# Redesigning a minibinder against a sigma-70 family factor

The target is a sigma-70 family RNA polymerase sigma factor from a Saprospirales bacterium.

Target sequence: MDQKEIKDLIEQCTSGDRKAQERFFRQFGPYVKGVVRKYFKYQAQADDAFIKAMYKIITNLDSLEKTKSLFGWMRRIAVNESLMELRGEKNSADIEDVSKYETELETRQRQELDMDLVLEAIAQLPEGYRKVFNLYEIDGYKHREIAEKLGISINTSKSQLIMAKKRLRETLLEMGFREELENDENN

Starting binder: MSKLFEKLEMVLYMLRHPEEFGLTPEEIEELYEIVSAFFKAFLASLTGKDFGDEFKEVKEELDFIFQ

A model of the two together, with the target as the first chain:
């Protein structure tokens, strides 16, 4: 489902269309259930948190600012409901366990976000820079081989790689990766 | 064309829809390790380091998963 279809579905849901709300539940429920399931040993416990999360998502769709934020927004609600469900079943005895799951989930959410942003940064490259970067760094071709494949000079291949990396670094800095790039002591 | 980036996009999709693919917790952990390893290798390449053996291992794991 593309962003335009998602936007239309959300607008129908916020207008109170129950068929649209059922479609939304069917379309995005598997994602929410996957997030919730990671917090519980048993399916039945996850089901309670899942239903509560989906109810909050559907009834609060009007507060979503951008459809591109839908999955991140749903993930936040799903995590919060999972933590509330865990506290309701095993209060003080499970406080340490809840904190452990929060840390693991935050780590995984950051890893997914980091990968999304890297893929976006690569997609923003001019086509020529992206091709040289992919052939050299990803596929392991030498500049001579790249020059032959792309019909450019060896020096052009070298300069386009340098420019691609410069552009990628600049884009990642704008996205907030300053500490990661500086901790590698090359920024 | 970059087969690796297509595979990484699929990995992200699988991590977001694990039940659609019947992923076990161990398989989910393996996919997150691949994502983390790629991210570290990618940043290293921007700082002048080679992708090296770590990136080669990421490519091999993705090829195994998507054969």
């Amino acid at each position: 489902m593309d962003q335009k279809e998602i936007k239309d579905l959300i607008e129908q849901c916020t207008s109170g269309d129950r068929k649209a709300q059922e479609r939304f539940f069917r379309q995005f429920g598997p994602y929410v259930k996957g997030v919730v399931r990671k917090y519980f040993k048993y399916q039945a416990q996850a089901d309670d948190a899942f239903i509560k999360a989906m109810y909050k998502i559907i009834t609060n769709l009007d507060s979503l600012e951008k459809t591109k934020s839908l999955f991140g927004w749903m993930r936040r609600i799903a995590v919060n409901e999972s933590l509330m469900e865990l506290r309701g079943e095993k209060n003080s005895a499970d406080i340490e366990d809840v904190s452990k799951y929060e840390t693991e989930l935050e780590t995984r959410q950051r890893q997914e976000l980091d990968m999304d942003l890297v893929l976006e940064a690569i997609a923003q490259l001019p086509e020529g820079y992206r091709k040289v970067f992919n052939l050299y760094e990803i596929d392991g071709y030498k500049h001579r081989e790249i020059a032959e494949k792309l019909g450019i000079s060896i020096n052009t291949s070298k300069s386009q790689l340098i420019m691609a990396k410069k552009r990628l670094r600049e884009t990642l800095l704008e996205m907030g990766f300053r500490e990661e790039l500086e901790n590698d002591e090359n920024n | 064309m970059s087969k690796l980036f297509e595979k990484l996009e699929m990995v992200l999709y699988m991590l977001r829809h694990p039940e659609e693919f019947g992923l076990t917790p161990e398989e989910i952990e393996e996919l997150y390790e691949i994502v983390s390893a790629f991210f570290k290798a990618f940043l290293a390449s921007l700082t002048g380091k080679d992708f090296g053996d770590e990136f080669k291992e990421v490519k091999e794991e993705l090829d195994f998963i998507f054969q």

All structures and binding changes here are computed by a model that scores predicted interfaces; none are measured.

## Trial 1: Leu43Phe and Asp50Arg

With Leu43Phe and Asp50Arg, the design is more likely to bind, by the model. In binder helix 2, Leu43 rests against target Glu180 and Leu181; the larger phenylalanine also reaches hydrophobic Val118, Leu172 and Phe177. In a binder loop, Asp50 has no lasting partner, whereas arginine forms a salt bridge with target Glu137. Either swap could explain the gain, and both enter the baseline, the best design so far.

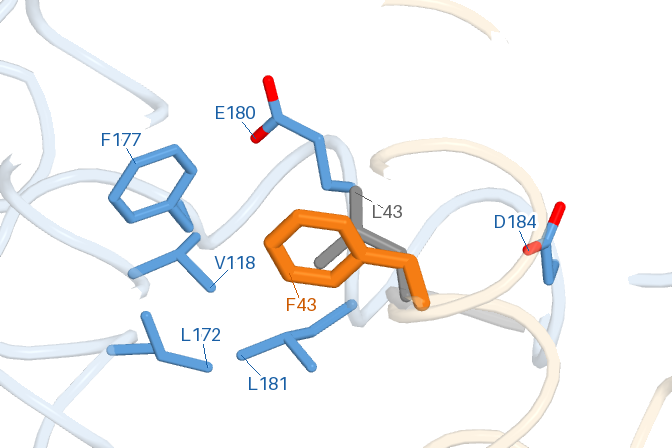
Leu43Phe, with the old side chain gray, the new one orange, and target residues including Val118, Leu172 and Phe177 blue. The close-ups each come from a single predicted structure, whose polar contacts are dashed; the text follows the consensus of the predictions, so the two can differ.

## Trial 2: Ser2Phe, Glu29Ala and Tyr32Ser

Combining Ser2Phe, Glu29Ala and Tyr32Ser gives a far inferior design by the score. Tyr32, in binder helix 2, lies against target Arg108, Gln111 and Glu112 and hydrogen-bonds to Glu112. Serine manages only a backbone hydrogen bond with Gln111. Phe2 and Ala29 find no stable partners. Losing the broad ring is a plausible cause, and the baseline stays.

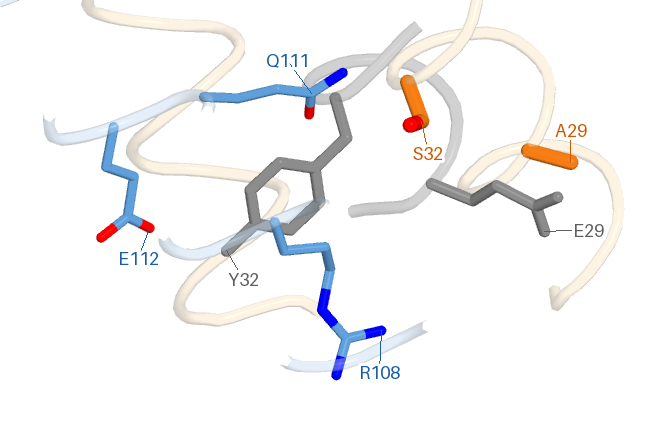
Tyr32Ser and Glu29Ala near target Arg108, Gln111 and Glu112.

## Trial 3: Phe5Leu and Phe38Lys

Phe5Leu with Phe38Lys leaves the binder much less likely to bind, by the model. In helix 1, Leu5 keeps target Ile122 and Ile138 but loses the ring's contacts with Leu119 and Asn134. In helix 2, Phe38 covers target Met115 and Val118, while lysine only grazes Met115. Reduced packing and a charge beside a nonpolar surface may both hurt. Neither swap is kept.

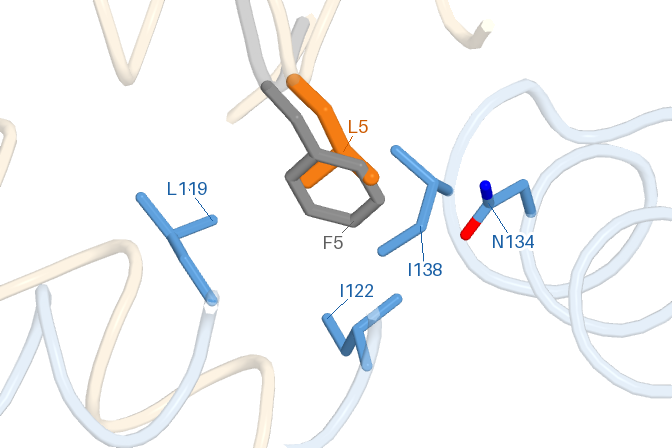
Phe5Leu beside target Leu119, Ile122, Asn134 and Ile138.

## Trial 4: Tyr32Lys and Phe55His

The pair Tyr32Lys and Phe55His is far inferior by the score and is discarded. Lys32 touches only target Arg108, itself positive, and loses the hydrogen bond to Glu112. In binder helix 3, the more polar His55 gives up phenylalanine's contacts with target Glu137 and Ile138. Binder Phe51 takes these over, apparently without making up the loss.

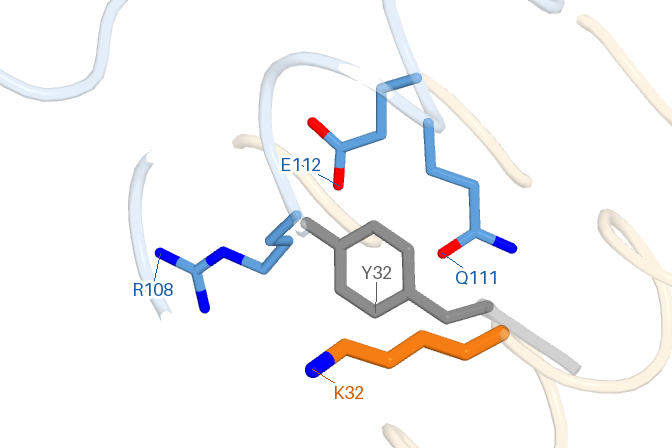
Tyr32Lys with target Arg108, Gln111 and Glu112.

## Trial 5: Ser36Ala

Ser36Ala is about level with the baseline by the score and is not adopted. Both small side chains merely brush target Gln111 from helix 2, so the hydroxyl seems dispensable. The binder's Arg50 salt bridge also disappears, at no evident cost.

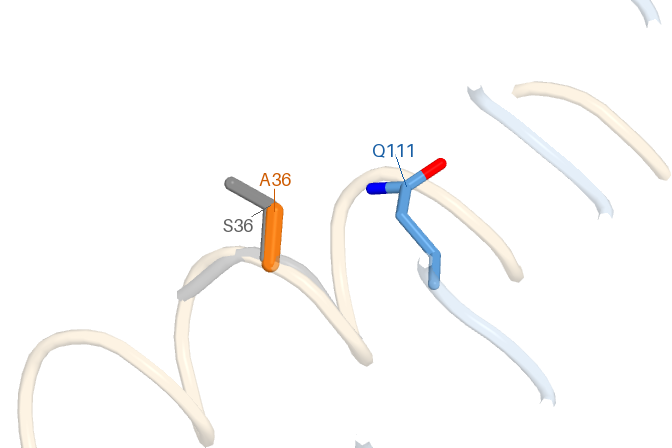
Ser36Ala next to target Gln111.

## Trial 6: Leu15Met, Arg16Trp and Phe39Tyr

Together, Leu15Met, Arg16Trp and Phe39Tyr make the design less likely to bind, by the model. In helix 1, Met15 leans on target Glu112, and Trp16 spreads over more target surface but forfeits arginine's salt bridges to Glu112 and Asp116. In helix 2, the new tyrosine adds a hydrogen bond to target Glu180. The lost charge pairs may outweigh these additions. The baseline is unchanged.

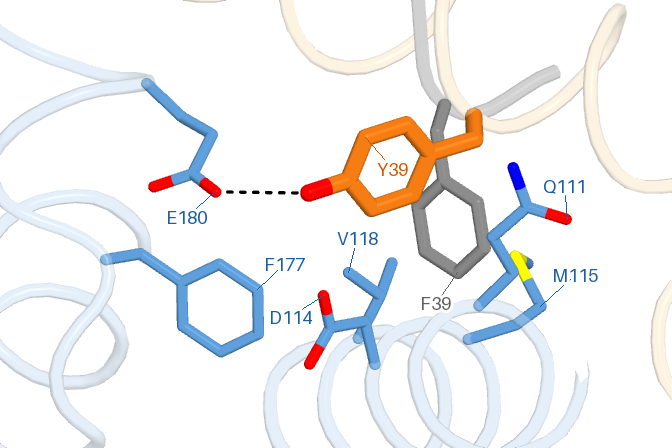
Phe39Tyr among target Asp114, Met115, Val118, Phe177 and Glu180.

## Trial 7: Phe39Leu

Phe39Leu alone is about as likely to bind as the baseline, by the model, and is set aside. Leucine loses target Gln111 but still contacts Asp114, Met115 and Val118, suggesting that this site needs no aromatic ring.

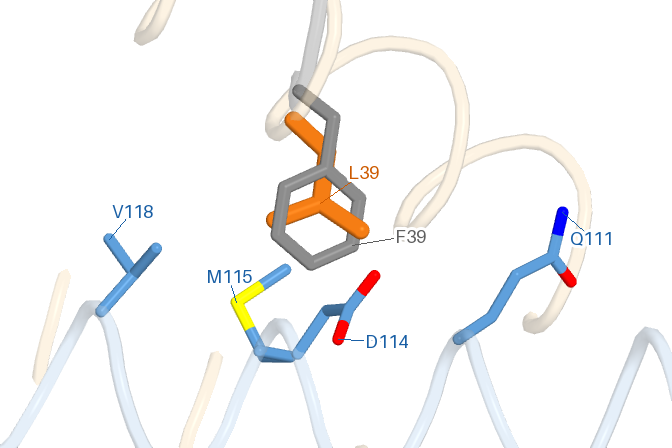
Phe39Leu against target Gln111, Asp114, Met115 and Val118.

## Trial 8: Phe5Tyr

Phe5Tyr is superior by the score and joins the baseline. The ring keeps its contacts with target Leu119, Ile122, Asn134 and Ile138, and the residue now hydrogen-bonds to Asn134. Tyrosine probably suits this site because it can cover a hydrophobic patch while offering a hydroxyl to its polar edge.

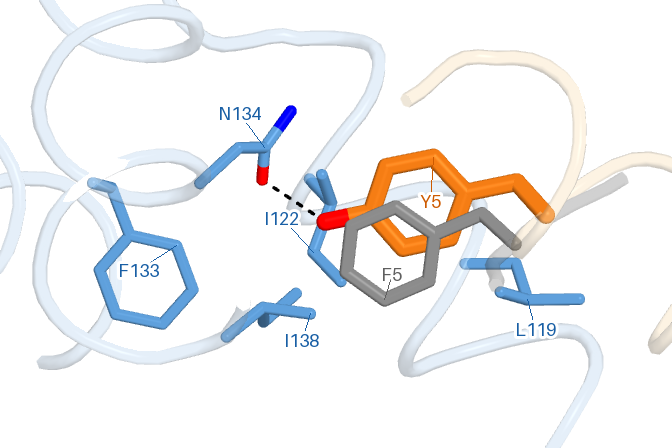
Phe5Tyr with target Leu119, Ile122, Asn134 and Ile138.

## Trial 9: Ile28Leu, Tyr32Arg and Lys59Tyr

Ile28Leu, Tyr32Arg and Lys59Tyr yield a design much less likely to bind, by the model. Arg32 loses the hydrogen bond to target Glu112 and puts a positive charge near target Arg108, where repulsion is expected. In helix 3, Tyr59 cannot replace lysine's salt bridge to target Asp139. Leu28 loses only a glancing contact with Arg108. All three are dropped.

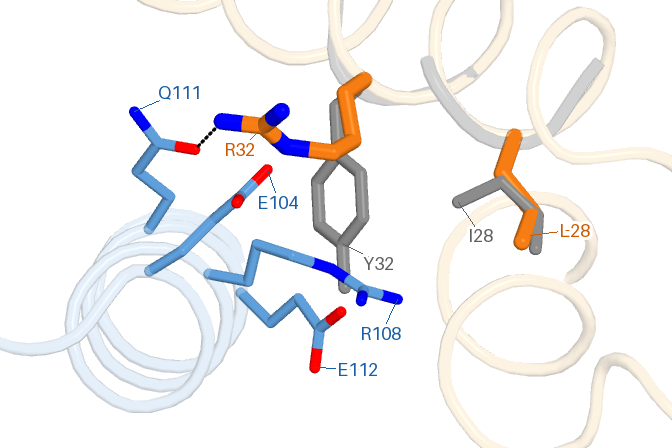
Tyr32Arg and Ile28Leu near target Arg108, Gln111 and Glu112.

## Trial 10: Ser45Trp

By the score, Ser45Trp makes little difference, so serine stays. In helix 2, it touches target Glu137 and makes a backbone hydrogen bond with Lys165. Tryptophan preserves both, adds packing against target Phe133, Lys165 and Leu168, and hydrogen-bonds to Glu137. The contacts do not explain why this brings no gain.

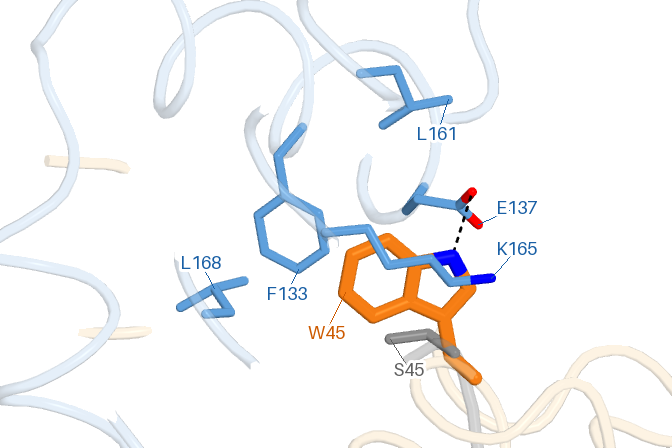
Ser45Trp beside target Phe133, Glu137, Lys165 and Leu168.

## Trial 11: Phe39Leu

Phe39Leu, now on the Tyr5 baseline, is again about even by the score and is not retained. Leucine trades target Phe177 and Glu180 for Asp114 while holding Met115 and Val118, which may be the contacts that matter.

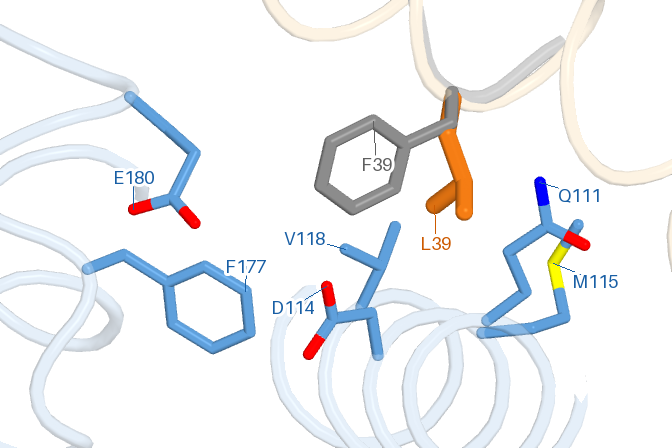
Phe39Leu with target Asp114, Met115, Val118, Phe177 and Glu180.

## Trial 12: Leu4Ile, Glu29Asp and Phe39Leu

Leu4Ile, Glu29Asp and Phe39Leu together are more likely to bind, by the model, and all enter the baseline. In helix 2, Glu29 has no lasting partner, but the shorter aspartate forms a salt bridge with target Arg108. In helix 1, Ile4 loosens its contact with target Ile138, while Leu39 again covers target Met115 and Val118. Since Phe39Leu alone is neutral, the salt bridge is a reasonable explanation, though no trial isolates it.

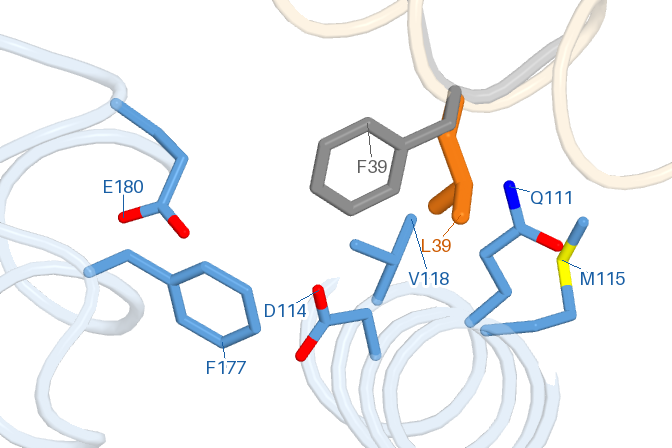
Phe39Leu near target Gln111, Asp114, Met115 and Val118.

## Trial 13: Ser2Thr

Ser2Thr leaves the design about equally likely to bind, by the model, and is passed over. Threonine hydrogen-bonds to target Asn134, where serine has no stable contact. At the tip of helix 1, such a bond may be too exposed to add much.

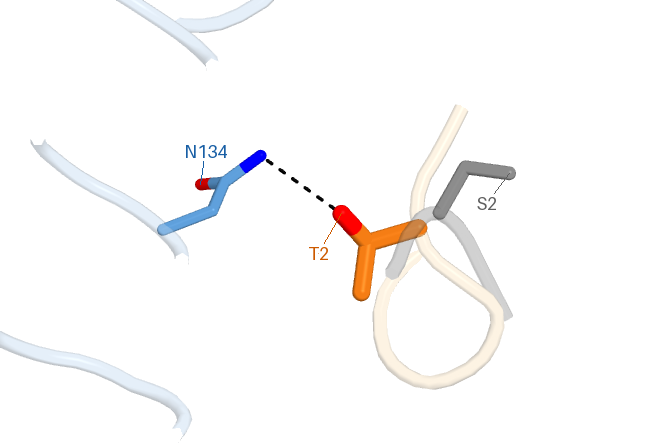
Ser2Thr beside target Asn134.

## Trial 14: Leu8Phe, Tyr32Ser and Leu39Val

The set Leu8Phe, Tyr32Ser and Leu39Val is inferior by the score and is rejected. In helix 1, Phe8 keeps target Met115 but loses Leu119 despite being larger. Ser32 scarcely reaches target Arg108 and Gln111 and loses Glu112. The short Val39 retains only target Met115. Each swap thins the packing, so any could contribute.

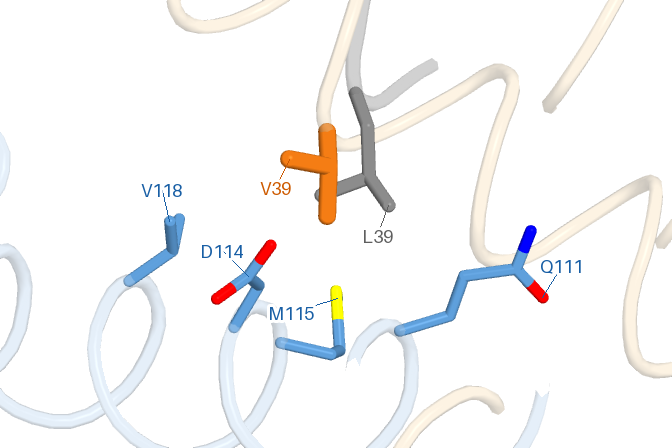
Leu39Val with target Gln111, Asp114, Met115 and Val118.

## Trial 15: Ile4Leu and Phe43Leu

Ile4Leu and Phe43Leu, both reversions, are roughly tied with the baseline by the score and are not taken up. Leu4 regains its packing against target Ile138, while Leu43 keeps target Phe177 but loses Val118, Glu180 and Leu181. The effects may cancel, or both positions may simply be tolerant.

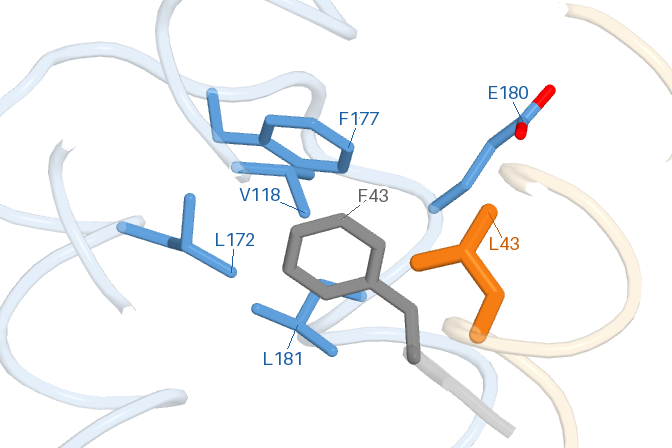
Phe43Leu among target Val118, Leu172, Phe177, Glu180 and Leu181.

## The final design and what the target wants

The best design comes from trial 12 and carries Leu4Ile, Phe5Tyr, Glu29Asp, Phe39Leu, Leu43Phe and Asp50Arg. It is far superior to the start by the score, with a confidently predicted interface.

Final binder: MSKIYEKLEMVLYMLRHPEEFGLTPEEIDELYEIVSAFLKAFFASLTGKRFGDEFKEVKEELDFIFQ

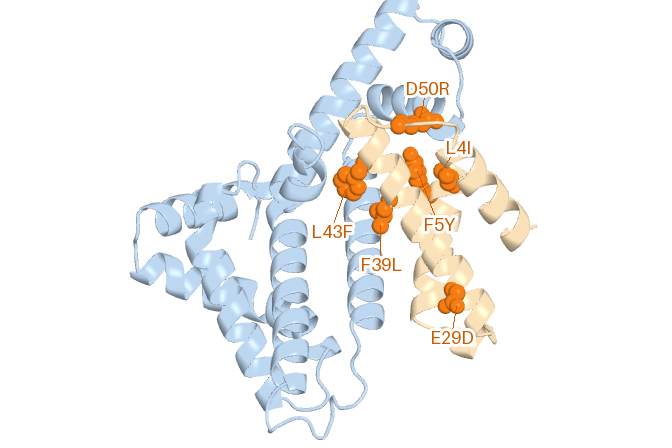
The final complex, with the target pale blue, the binder pale orange and the changed side chains as orange spheres.

The predictions favor hydrophobic coverage of target Met115, Val118, Leu119, Ile122, Ile138 and Leu168, supplied by binder Tyr5, Leu8, Leu12, Val35, Phe38, Leu39, Phe42, Phe43, Leu46 and Phe55. Tyrosine at binder position 5, with its hydrogen bond to target Asn134, is the only gain traced to a single swap. Position 39 accepts leucine or phenylalanine.

Around this core, the favored design pairs opposite charges: binder Arg16 with target Glu112 and Asp116, binder Asp29 with target Arg108, binder Arg50 with target Glu137, and binder Lys59 with target Asp139. Binder Tyr32 appears worth keeping, since every design that replaces it fares worse, although always alongside other swaps.

The predictions argue against a positive charge beside target Arg108, polar replacements for binder Phe38 or Phe55, and shrinking the ring at binder position 5, all inferences from combined swaps. Extra contacts at binder positions 2 and 45 bring no predicted benefit on their own.